# Designing an antibody Fv against ejaculatory bulb-specific protein 3-like

The target is ejaculatory bulb-specific protein 3-like, from Tenthredinoidea: MKWYSASILIALIAAVVADQKTYTDKWDNLDVTPIFRNSRLFLNYKECILGKRVTGCPQEAVELKRVIPEALSTRCAKCSDKQKDKMKDILEKICAEQPESFKEFLDRFDPTGEHRVAYEDKFGKLKGNC

The starting Fv is: VH: QVQLLESGAELARPGASVKLSCKASGYTFRSYFMQWVRQRPGQGLEWIGAIILLRGTTRYSQKFKGKATLTADTSSSTASMQLSSLASEDSAVYYCARGLGHIDYWGQGTSVTVSS VL: DIQMTQSPSSLSASLGGKVTITCKANQDIREHVAWYQHKPGKGPRLLIYYSYLLQSGISSRFSGSGSGRDYSFSISNLEPEDAATYYCLQYLSKHSTFGGGTKLEIK

Predicted structure:
């Protein structure tokens, strides 16, 4: 019990120090190209992320919907470098290929536009017409 | 270690103006809103307005349009609020507060007392 | 402007207990609500944002929930330091609005 008690204290200290851990990397290597090439599949992902559909949702869409508000509020503080790069690529792809859907995502998650401005200040302006 | 250091207490006559300042440190000043909130004695919190440095814009509660003027100086990381045409109803504690969407850090508060 | 109706205006509770405070918006605010603790002589402190997200460094005894127009904030395992006034804030619109506040006393 004394050894176990010392281990618990060390684990608690480590948890506090690791409060800055990154989001799950489970989908970091997901190829999103098929989603953008298939309008029916894209619509399913969009409706799941926006919360307009709650059944038949891919796990990665459910997870993305859950983390978007925190990522916006913290300017992706818990994002790995790979996730930051992937987020920028995906956002620019939506902006170029699905500009009306880009507006729908902004209306849902960034209705005043302030998070986009803070994002672009930190990570550079998004390429495209959005 | 975000810090918001507000200017000292103010005593003013009715009809006067005062300028409150808020010096920010520990973060990139231009990347966040500076917001202002007051609390009158015995009352709840009232949102006054915000200045959005990246956009160069201000927002005001309808109640405080014409009463409050928000400015900021990015070179000194200082936000300011001028209160004009002071009345006894303006006696309150005034907070500056940093935000991105919501408020996440607050100053200690500045007391303004308006007395005849 | 969006109105936030916070209730109750005051409440009293025992150490180790649980309390729940509610805020109702006059329109859908899409989870854009934050909760603050305010003690006399200090600036307010952020506890919860986006309806349910715990601010870094805040005890998990604080929690939030709700969607649409109806939001709740709870404190479990009450401690003496929880005696304070609590406020909700909507930040959906460009003009933020506080609820009227809830004064919590620990008996």
């Amino acid at each position: 019990m004394k050894w176990y008690s010392a281990s618990i204290l060390i684990a608690l200290i480590a948890a506090v120090v690791a409060d800055q851990k990154t989001y799950t990397d489970k989908w970091d290597n997901l190829d999103v190209t098929p989603i953008f090439r298939n309008s029916r599949l894209f619509l399913n992902y969009k409706e799941c992320i926006l919360g307009k559909r709650v059944t038949g949702c891919p796990q990665e869409a459910v997870e993305l919907k859950r983390v978007i508000p925190e990522a916006l509020s913290t300017r992706c503080a818990k994002c790995s470098d790979k996730q930051k790069d992937k987020m920028k690529d995906i956002l620019e792809k939506i902006c170029a290929e699905q500009p009306e859907s880009f507006k729908e995502f902004l209306d849902r998650f960034d209705p005043t536009g302030e998070h986009r401005v803070a994002y672009e200040d930190k990570f550079g302006k998004l390429k495209g017409n959005c | 270690q975000v810090q918001l250091l507000e200017s000292g207490a103010e005593l003013a006559r009715p009809g006067a103006s005062v300028k409150l300042s808020c010096k920010a440190s520990g973060y990139t000043f231009r990347s966040y809103f500076m917001q202002w909130v007051r609390q009158r004695p015995g009352q709840g919190l009232e949102w006054i307005g915000a200045i959005i440095l990246l956009r160069g814009t201000t927002r005001y509660s309808q109640k405080f349009k014409g009463k409050a003027t928000l400015t900021a100086d990015t070179s000194s990381s200082t936000a300011s609020m001028q209160l004009s045409s002071l009345a006894s109803e303006d006696s309150a504690v005034y907070y500056c507060a940093r935000g991105l969407g919501h408020i996440d850090y607050w100053g200690q508060g500045t007391s303004v007392t308006v007395s005849s | 402007d969006i109105q936030m109706t916070q209730s109750p205006s005051s409440l009293s509770a025992s150490l180790g207990g649980k309390v729940t405070i509610t805020c109702k918006a006059n329109q859908d605010i899409r989870e854009h609500v934050a909760w603050y603790q305010h003690k006399p002589g200090k600036g307010p402190r952020l506890l919860i944002y986006y309806s349910y997200l715990l601010q870094s460094g805040i005890s998990s005894r604080f929690s939030g929930s709700g969607s649409g127009r109806d939001y709740s904030f709870s404190i479990s395992n009450l401690e003496p330091e929880d005696a304070a006034t609590y406020y909700c804030l909507q930040y959906l619109s460009k003009h933020s609005t506080f609820g009227g506040g809830t004064k919590l006393e620990i008996k």

The site is largely helical, spanning Arg66 to Arg75 and Asp107 to Lys122, with Arg75, Pro111 and Thr112 in loops. Binder residues are marked VH or VL and numbered sequentially along each chain; unmarked residues are the target's. All structures and binding effects here are computed, not measured.

## 1. VH Leu54Gly and VL Glu31Lys

VH Leu54 lies against Val117 and Asp121, and VL Glu31 forms a salt bridge with Arg108. If the starting design acquires both replacements, which way does binding move?

Prediction: Sharply downward. No reliable bound structure emerges. Lysine may repel Arg108, though the lost leucine could also matter.

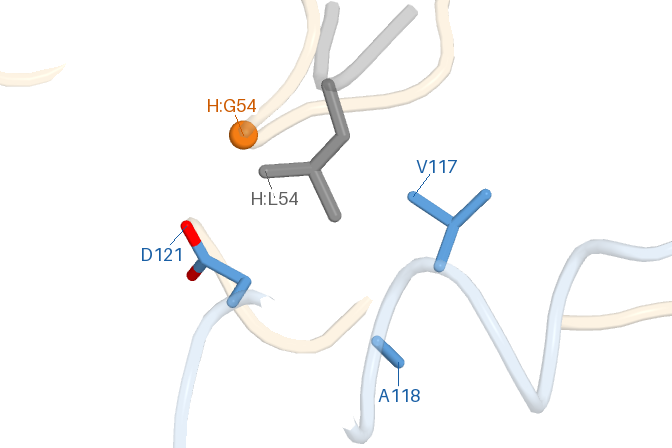
VH Leu54Gly near Val117, Ala118 and Asp121, with the old side chain gray, the new orange and target residues blue. Only one of the repeated predictions is pictured each time, with dashes for its possible hydrogen bonds; the description keeps to bonds found in a majority of the models.

## 2. VH Leu54Gly and VH Arg55Lys

VH Leu54 covers Val117 and Asp121, while VH Arg55 grazes Thr112, Gly113 and Val117. What is the net effect of replacing both?

Prediction: A gain, making this the running best. Neither new residue holds a steady contact, and VH Arg59's added packing on Glu114 explains little. Since glycine is tolerated, VL Glu31Lys probably caused the previous loss.

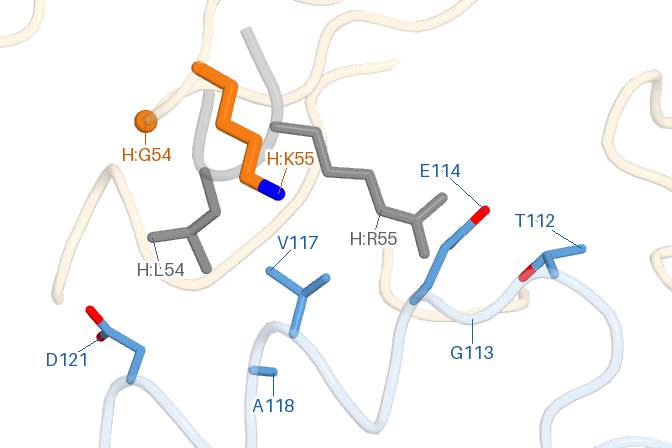
VH Leu54Gly and Arg55Lys near Thr112, Glu114, Val117 and Asp121.

## 3. VL Arg30Tyr and VL Leu53Ser

VL Arg30 hydrogen-bonds to the Asp107 backbone, and VL Leu53 rests on Pro69 and Glu70. How does this pair change affinity?

Prediction: It probably lowers it greatly. The complex cannot be modelled with confidence. Losing either the hydrogen bond or the nonpolar cover could be responsible.

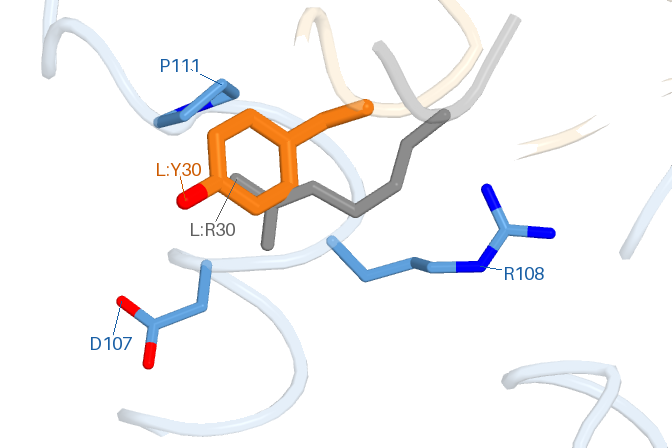
VL Arg30Tyr near Asp107, Arg108 and Pro111.

## 4. VH Tyr32Asn and VH Ile52Tyr

VH Tyr32 leans on Arg75; VH Ile52 has no consistent contact. What happens to affinity when both are replaced?

Prediction: It rises, and both replacements are kept. VH Asn32 only brushes Arg75, but VH Tyr52 reaches Val117, Ala118 and Asp121, hydrogen-bonding to the last. That added reach is the likelier cause, though neither replacement is tested alone.

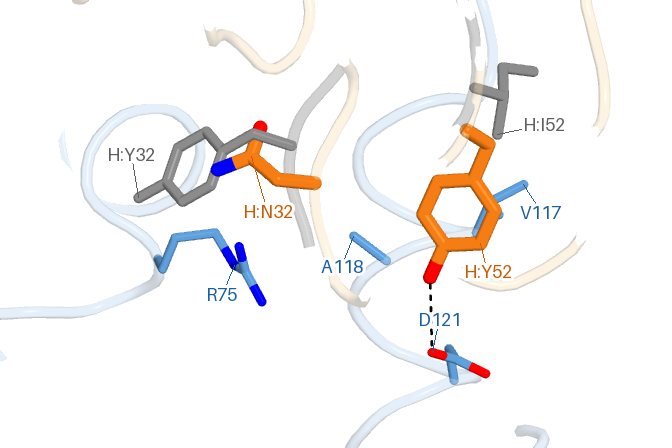
VH Ile52Tyr and Tyr32Asn near Arg75, Val117, Ala118 and Asp121.

## 5. VL Tyr50Leu

VL Tyr50 sits against Pro69. If the running best takes leucine here, which way does binding move?

Prediction: Steeply downward. Leucine still meets Pro69, and VL Tyr52 picks up Arg66, so the contacts leave the loss unexplained. A flat aromatic face may fit proline better than a branched chain does.

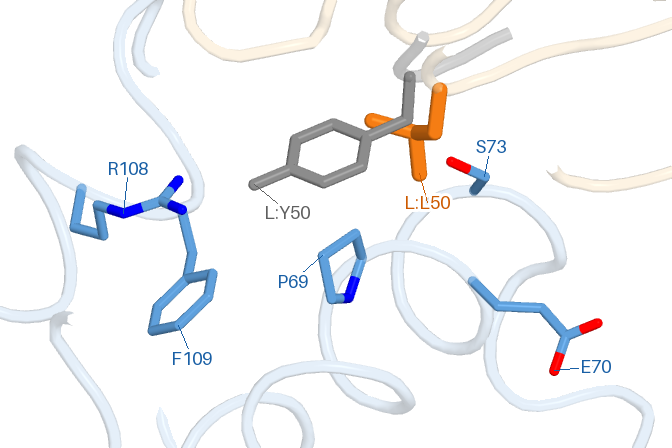
VL Tyr50Leu near Pro69, Glu70, Ser73, Arg108 and Phe109.

## 6. VH Gly101Asp

In CDR-H3, VH Gly101 hydrogen-bonds through its backbone to Glu114. What is the net effect of aspartate?

Prediction: A loss. Aspartate touches and hydrogen-bonds to His115, but the Glu114 bond disappears. A side chain may keep the loop from approaching as closely.

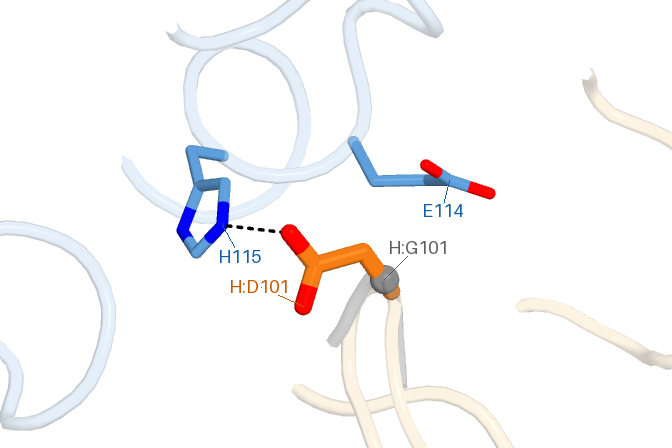
VH Gly101Asp beside Glu114 and His115.

## 7. VL Leu92Tyr

VL Leu92, in CDR-L3, contacts Pro111. How does tyrosine change affinity?

Prediction: It probably raises it, and the variant becomes the running best. Tyrosine keeps the contact, and VL His32 gains a hydrogen bond to the Phe109 backbone. The broad ring may cover proline better and help seat the neighboring loop.

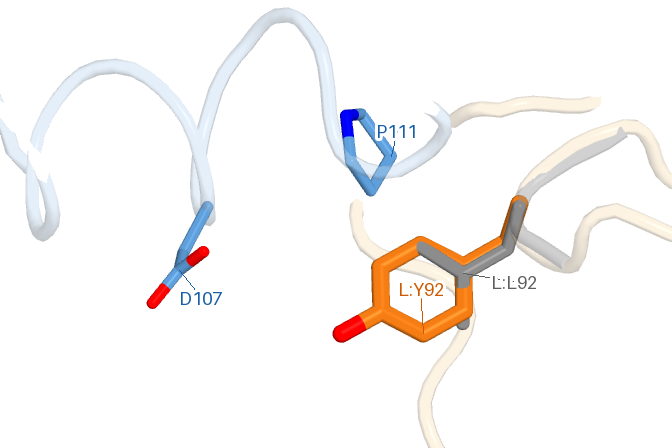
VL Leu92Tyr near Asp107 and Pro111.

## 8. VL Tyr49Lys

The framework residue VL Tyr49 lies against Ser73. What happens to affinity with lysine?

Prediction: It falls sharply. Lysine touches and hydrogen-bonds to Ser73, and new bonds form to Arg108, but VL Arg30 releases Asp107. Polar contacts apparently cannot replace the ring's packing.

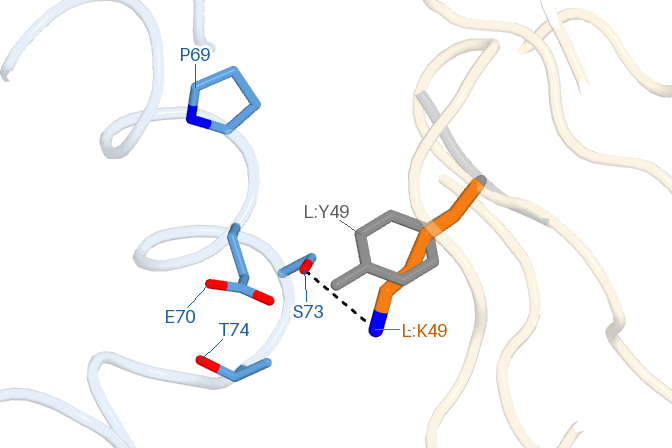
VL Tyr49Lys near Pro69, Glu70, Ser73 and Thr74.

## 9. VH Phe33Asp and VL Tyr92Met

VH Phe33 rests on Glu114, and VL Tyr92 on Pro111. If the running best acquires both replacements, where does binding go?

Prediction: Downward. Methionine retains Pro111, but aspartate puts a negative charge beside Glu114. VH Arg59 stops packing on Glu114, and VH Leu100 on Ala118. Repulsion is plausible, though losing either ring may contribute.

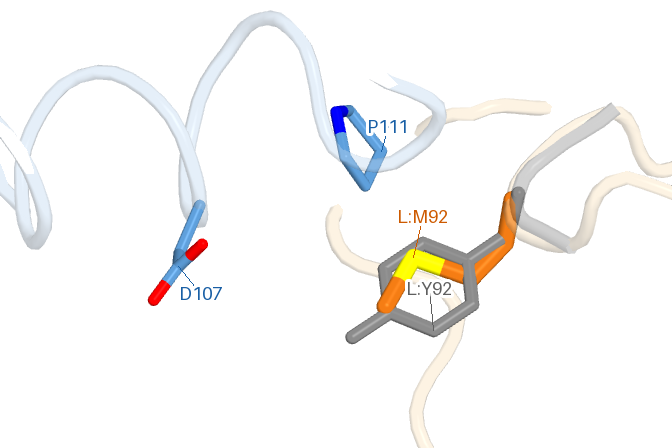
VL Tyr92Met near Asp107 and Pro111.

## 10. VH Arg30His and VH Gly101Tyr

VH Arg30 forms a salt bridge with Asp121, and VH Gly101 bonds to Glu114. What is the net effect of this pair?

Prediction: A large loss. Histidine makes no lasting contact. Tyrosine meets Asp110, Glu114 and His115, but the backbone bond goes and VH Leu100 leaves Glu114. Both crowding and the broken salt bridge are likely costs.

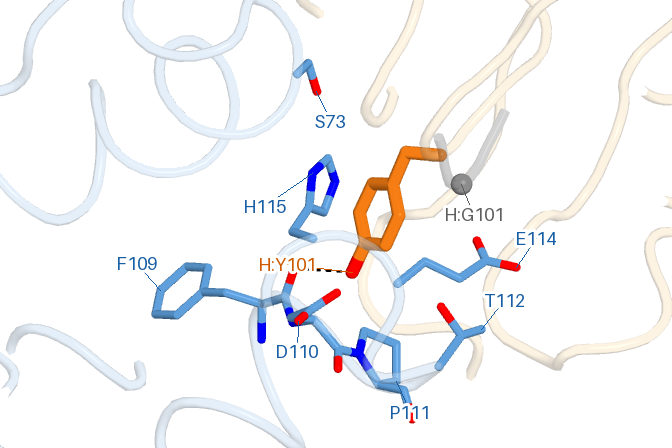
VH Gly101Tyr near Asp110, Thr112, Glu114 and His115.

## 11. VH Gly101Arg and VL Tyr49Glu

VH Gly101 bonds to Glu114, and VL Tyr49 covers Ser73. How do these replacements change affinity?

Prediction: They probably lower it greatly. Arginine forms a salt bridge with Glu114 and hydrogen-bonds to Thr112, while glutamate bonds to Ser73. Yet VH Leu100 loses Glu114, and VL His32 its Phe109 bond. The new bonds seem not to compensate for poorer fit, and either replacement could be at fault.

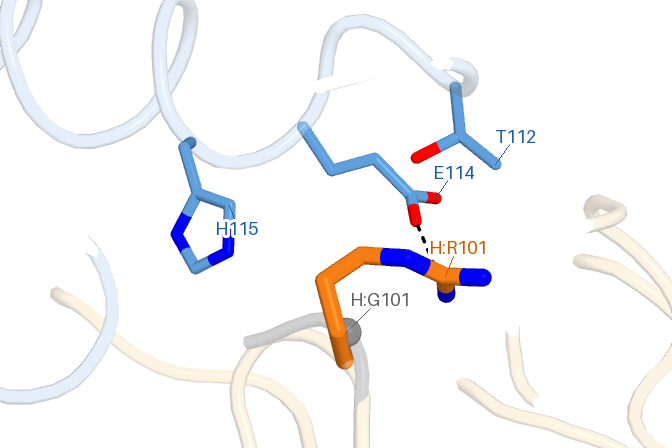
VH Gly101Arg near Thr112, Glu114 and His115.

## 12. VL Arg30Leu and VL Tyr50Leu

VL Arg30 bonds to Asp107 and lies against the like-charged Arg108; VL Tyr50 contacts Pro69. What happens to affinity with leucine at both?

Prediction: It drops steeply. The leucines still touch Arg108 and Pro69, but the Asp107 bond goes, VL His32 leaves Phe109, and VL Leu53 leaves Pro69. VL Tyr50Leu is costly alone, so the effect of removing arginine is unclear.

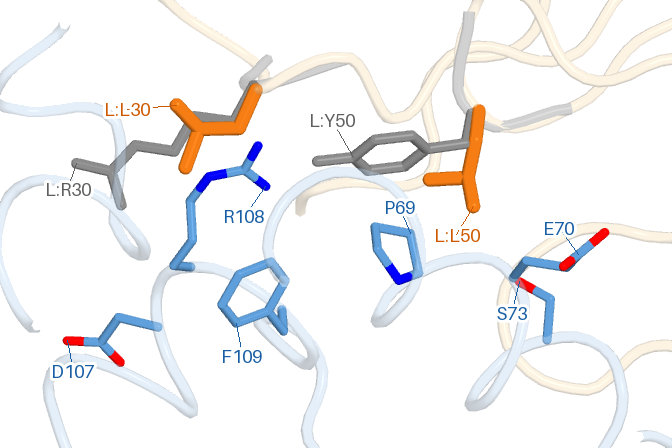
VL Arg30Leu and Tyr50Leu near Pro69, Asp107, Arg108 and Phe109.

## 13. VL Tyr50Val

VL Tyr50 rests on Pro69. If it becomes valine, which way does binding move?

Prediction: Downward. Valine reaches Pro69, but VL Arg30 and VL His32 lose their bonds to the target backbone. The ring may help position these neighbors, though the contacts do not explain why valine costs less than leucine.

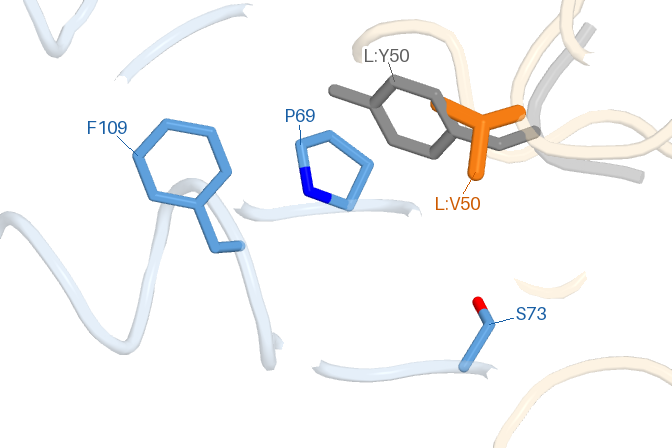
VL Tyr50Val near Pro69, Ser73 and Phe109.

## 14. VH Leu100Asn and VL Tyr92His

VH Leu100 nestles among Arg75, Glu114, His115 and Ala118, while VL Tyr92 covers Pro111. What is the net effect of replacing both?

Prediction: A large loss. Histidine keeps Pro111, but asparagine only skims the leucine's partners. New hydrogen bonds from VH Ser31 and VH Asn32 to Arg75 do not compensate. Lost nonpolar packing is the likeliest cause, although histidine may share it.

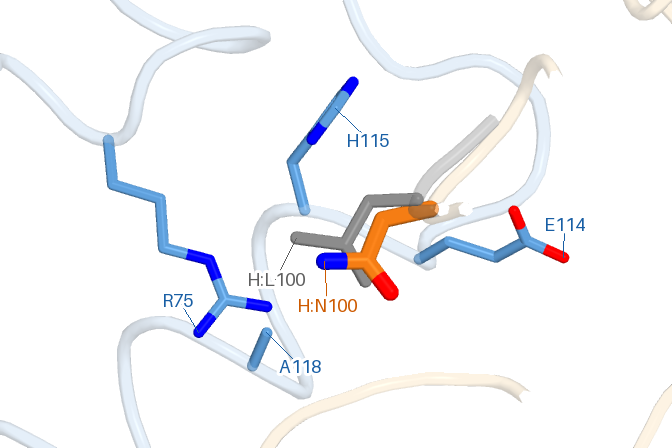
VH Leu100Asn among Arg75, Glu114, His115 and Ala118.

## What the target wants

Variant 7 is the overall best, carrying VH Tyr32Asn, Ile52Tyr, Leu54Gly and Arg55Lys with VL Leu92Tyr. It is predicted to bind far better than the start, through a confidently modelled interface.

Its sequence is: VH: QVQLLESGAELARPGASVKLSCKASGYTFRSNFMQWVRQRPGQGLEWIGAIYLGKGTTRYSQKFKGKATLTADTSSSTASMQLSSLASEDSAVYYCARGLGHIDYWGQGTSVTVSS VL: DIQMTQSPSSLSASLGGKVTITCKANQDIREHVAWYQHKPGKGPRLLIYYSYLLQSGISSRFSGSGSGRDYSFSISNLEPEDAATYYCLQYYSKHSTFGGGTKLEIK

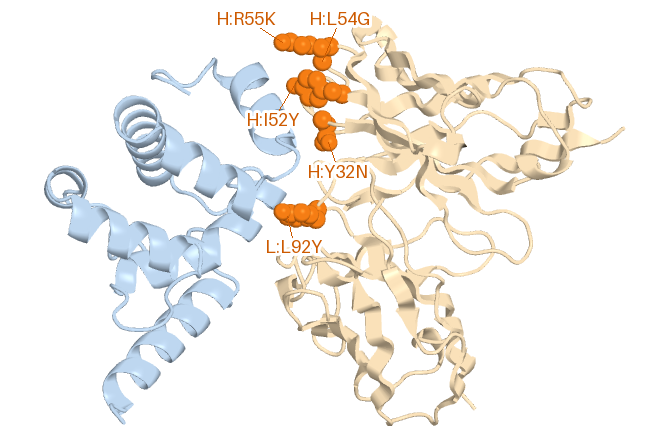
The final complex, with the target pale blue, the binder pale orange and changed side chains as orange spheres.

The predictions favor tyrosines at VL 49, 50 and 92, against Ser73, Pro69 and Pro111, and glycine at VH 101, whose backbone bonds to Glu114. Less directly, through paired replacements, they favor VH Tyr52 across Val117 to Asp121, VH Phe33 on Glu114, and nonpolar VH Leu100 between Arg75 and Ala118. The best design also keeps complementary charges: VH Arg30 with Asp121, VH Arg59 with Glu114, and VL Glu31 with Arg108. VL Arg30 and VL His32 hold the target backbone.

The predictions argue against side chains at VH 101, like charges at VH 33 or VL 31, and trading well-packed rings for branched or charged residues, even when new hydrogen bonds result.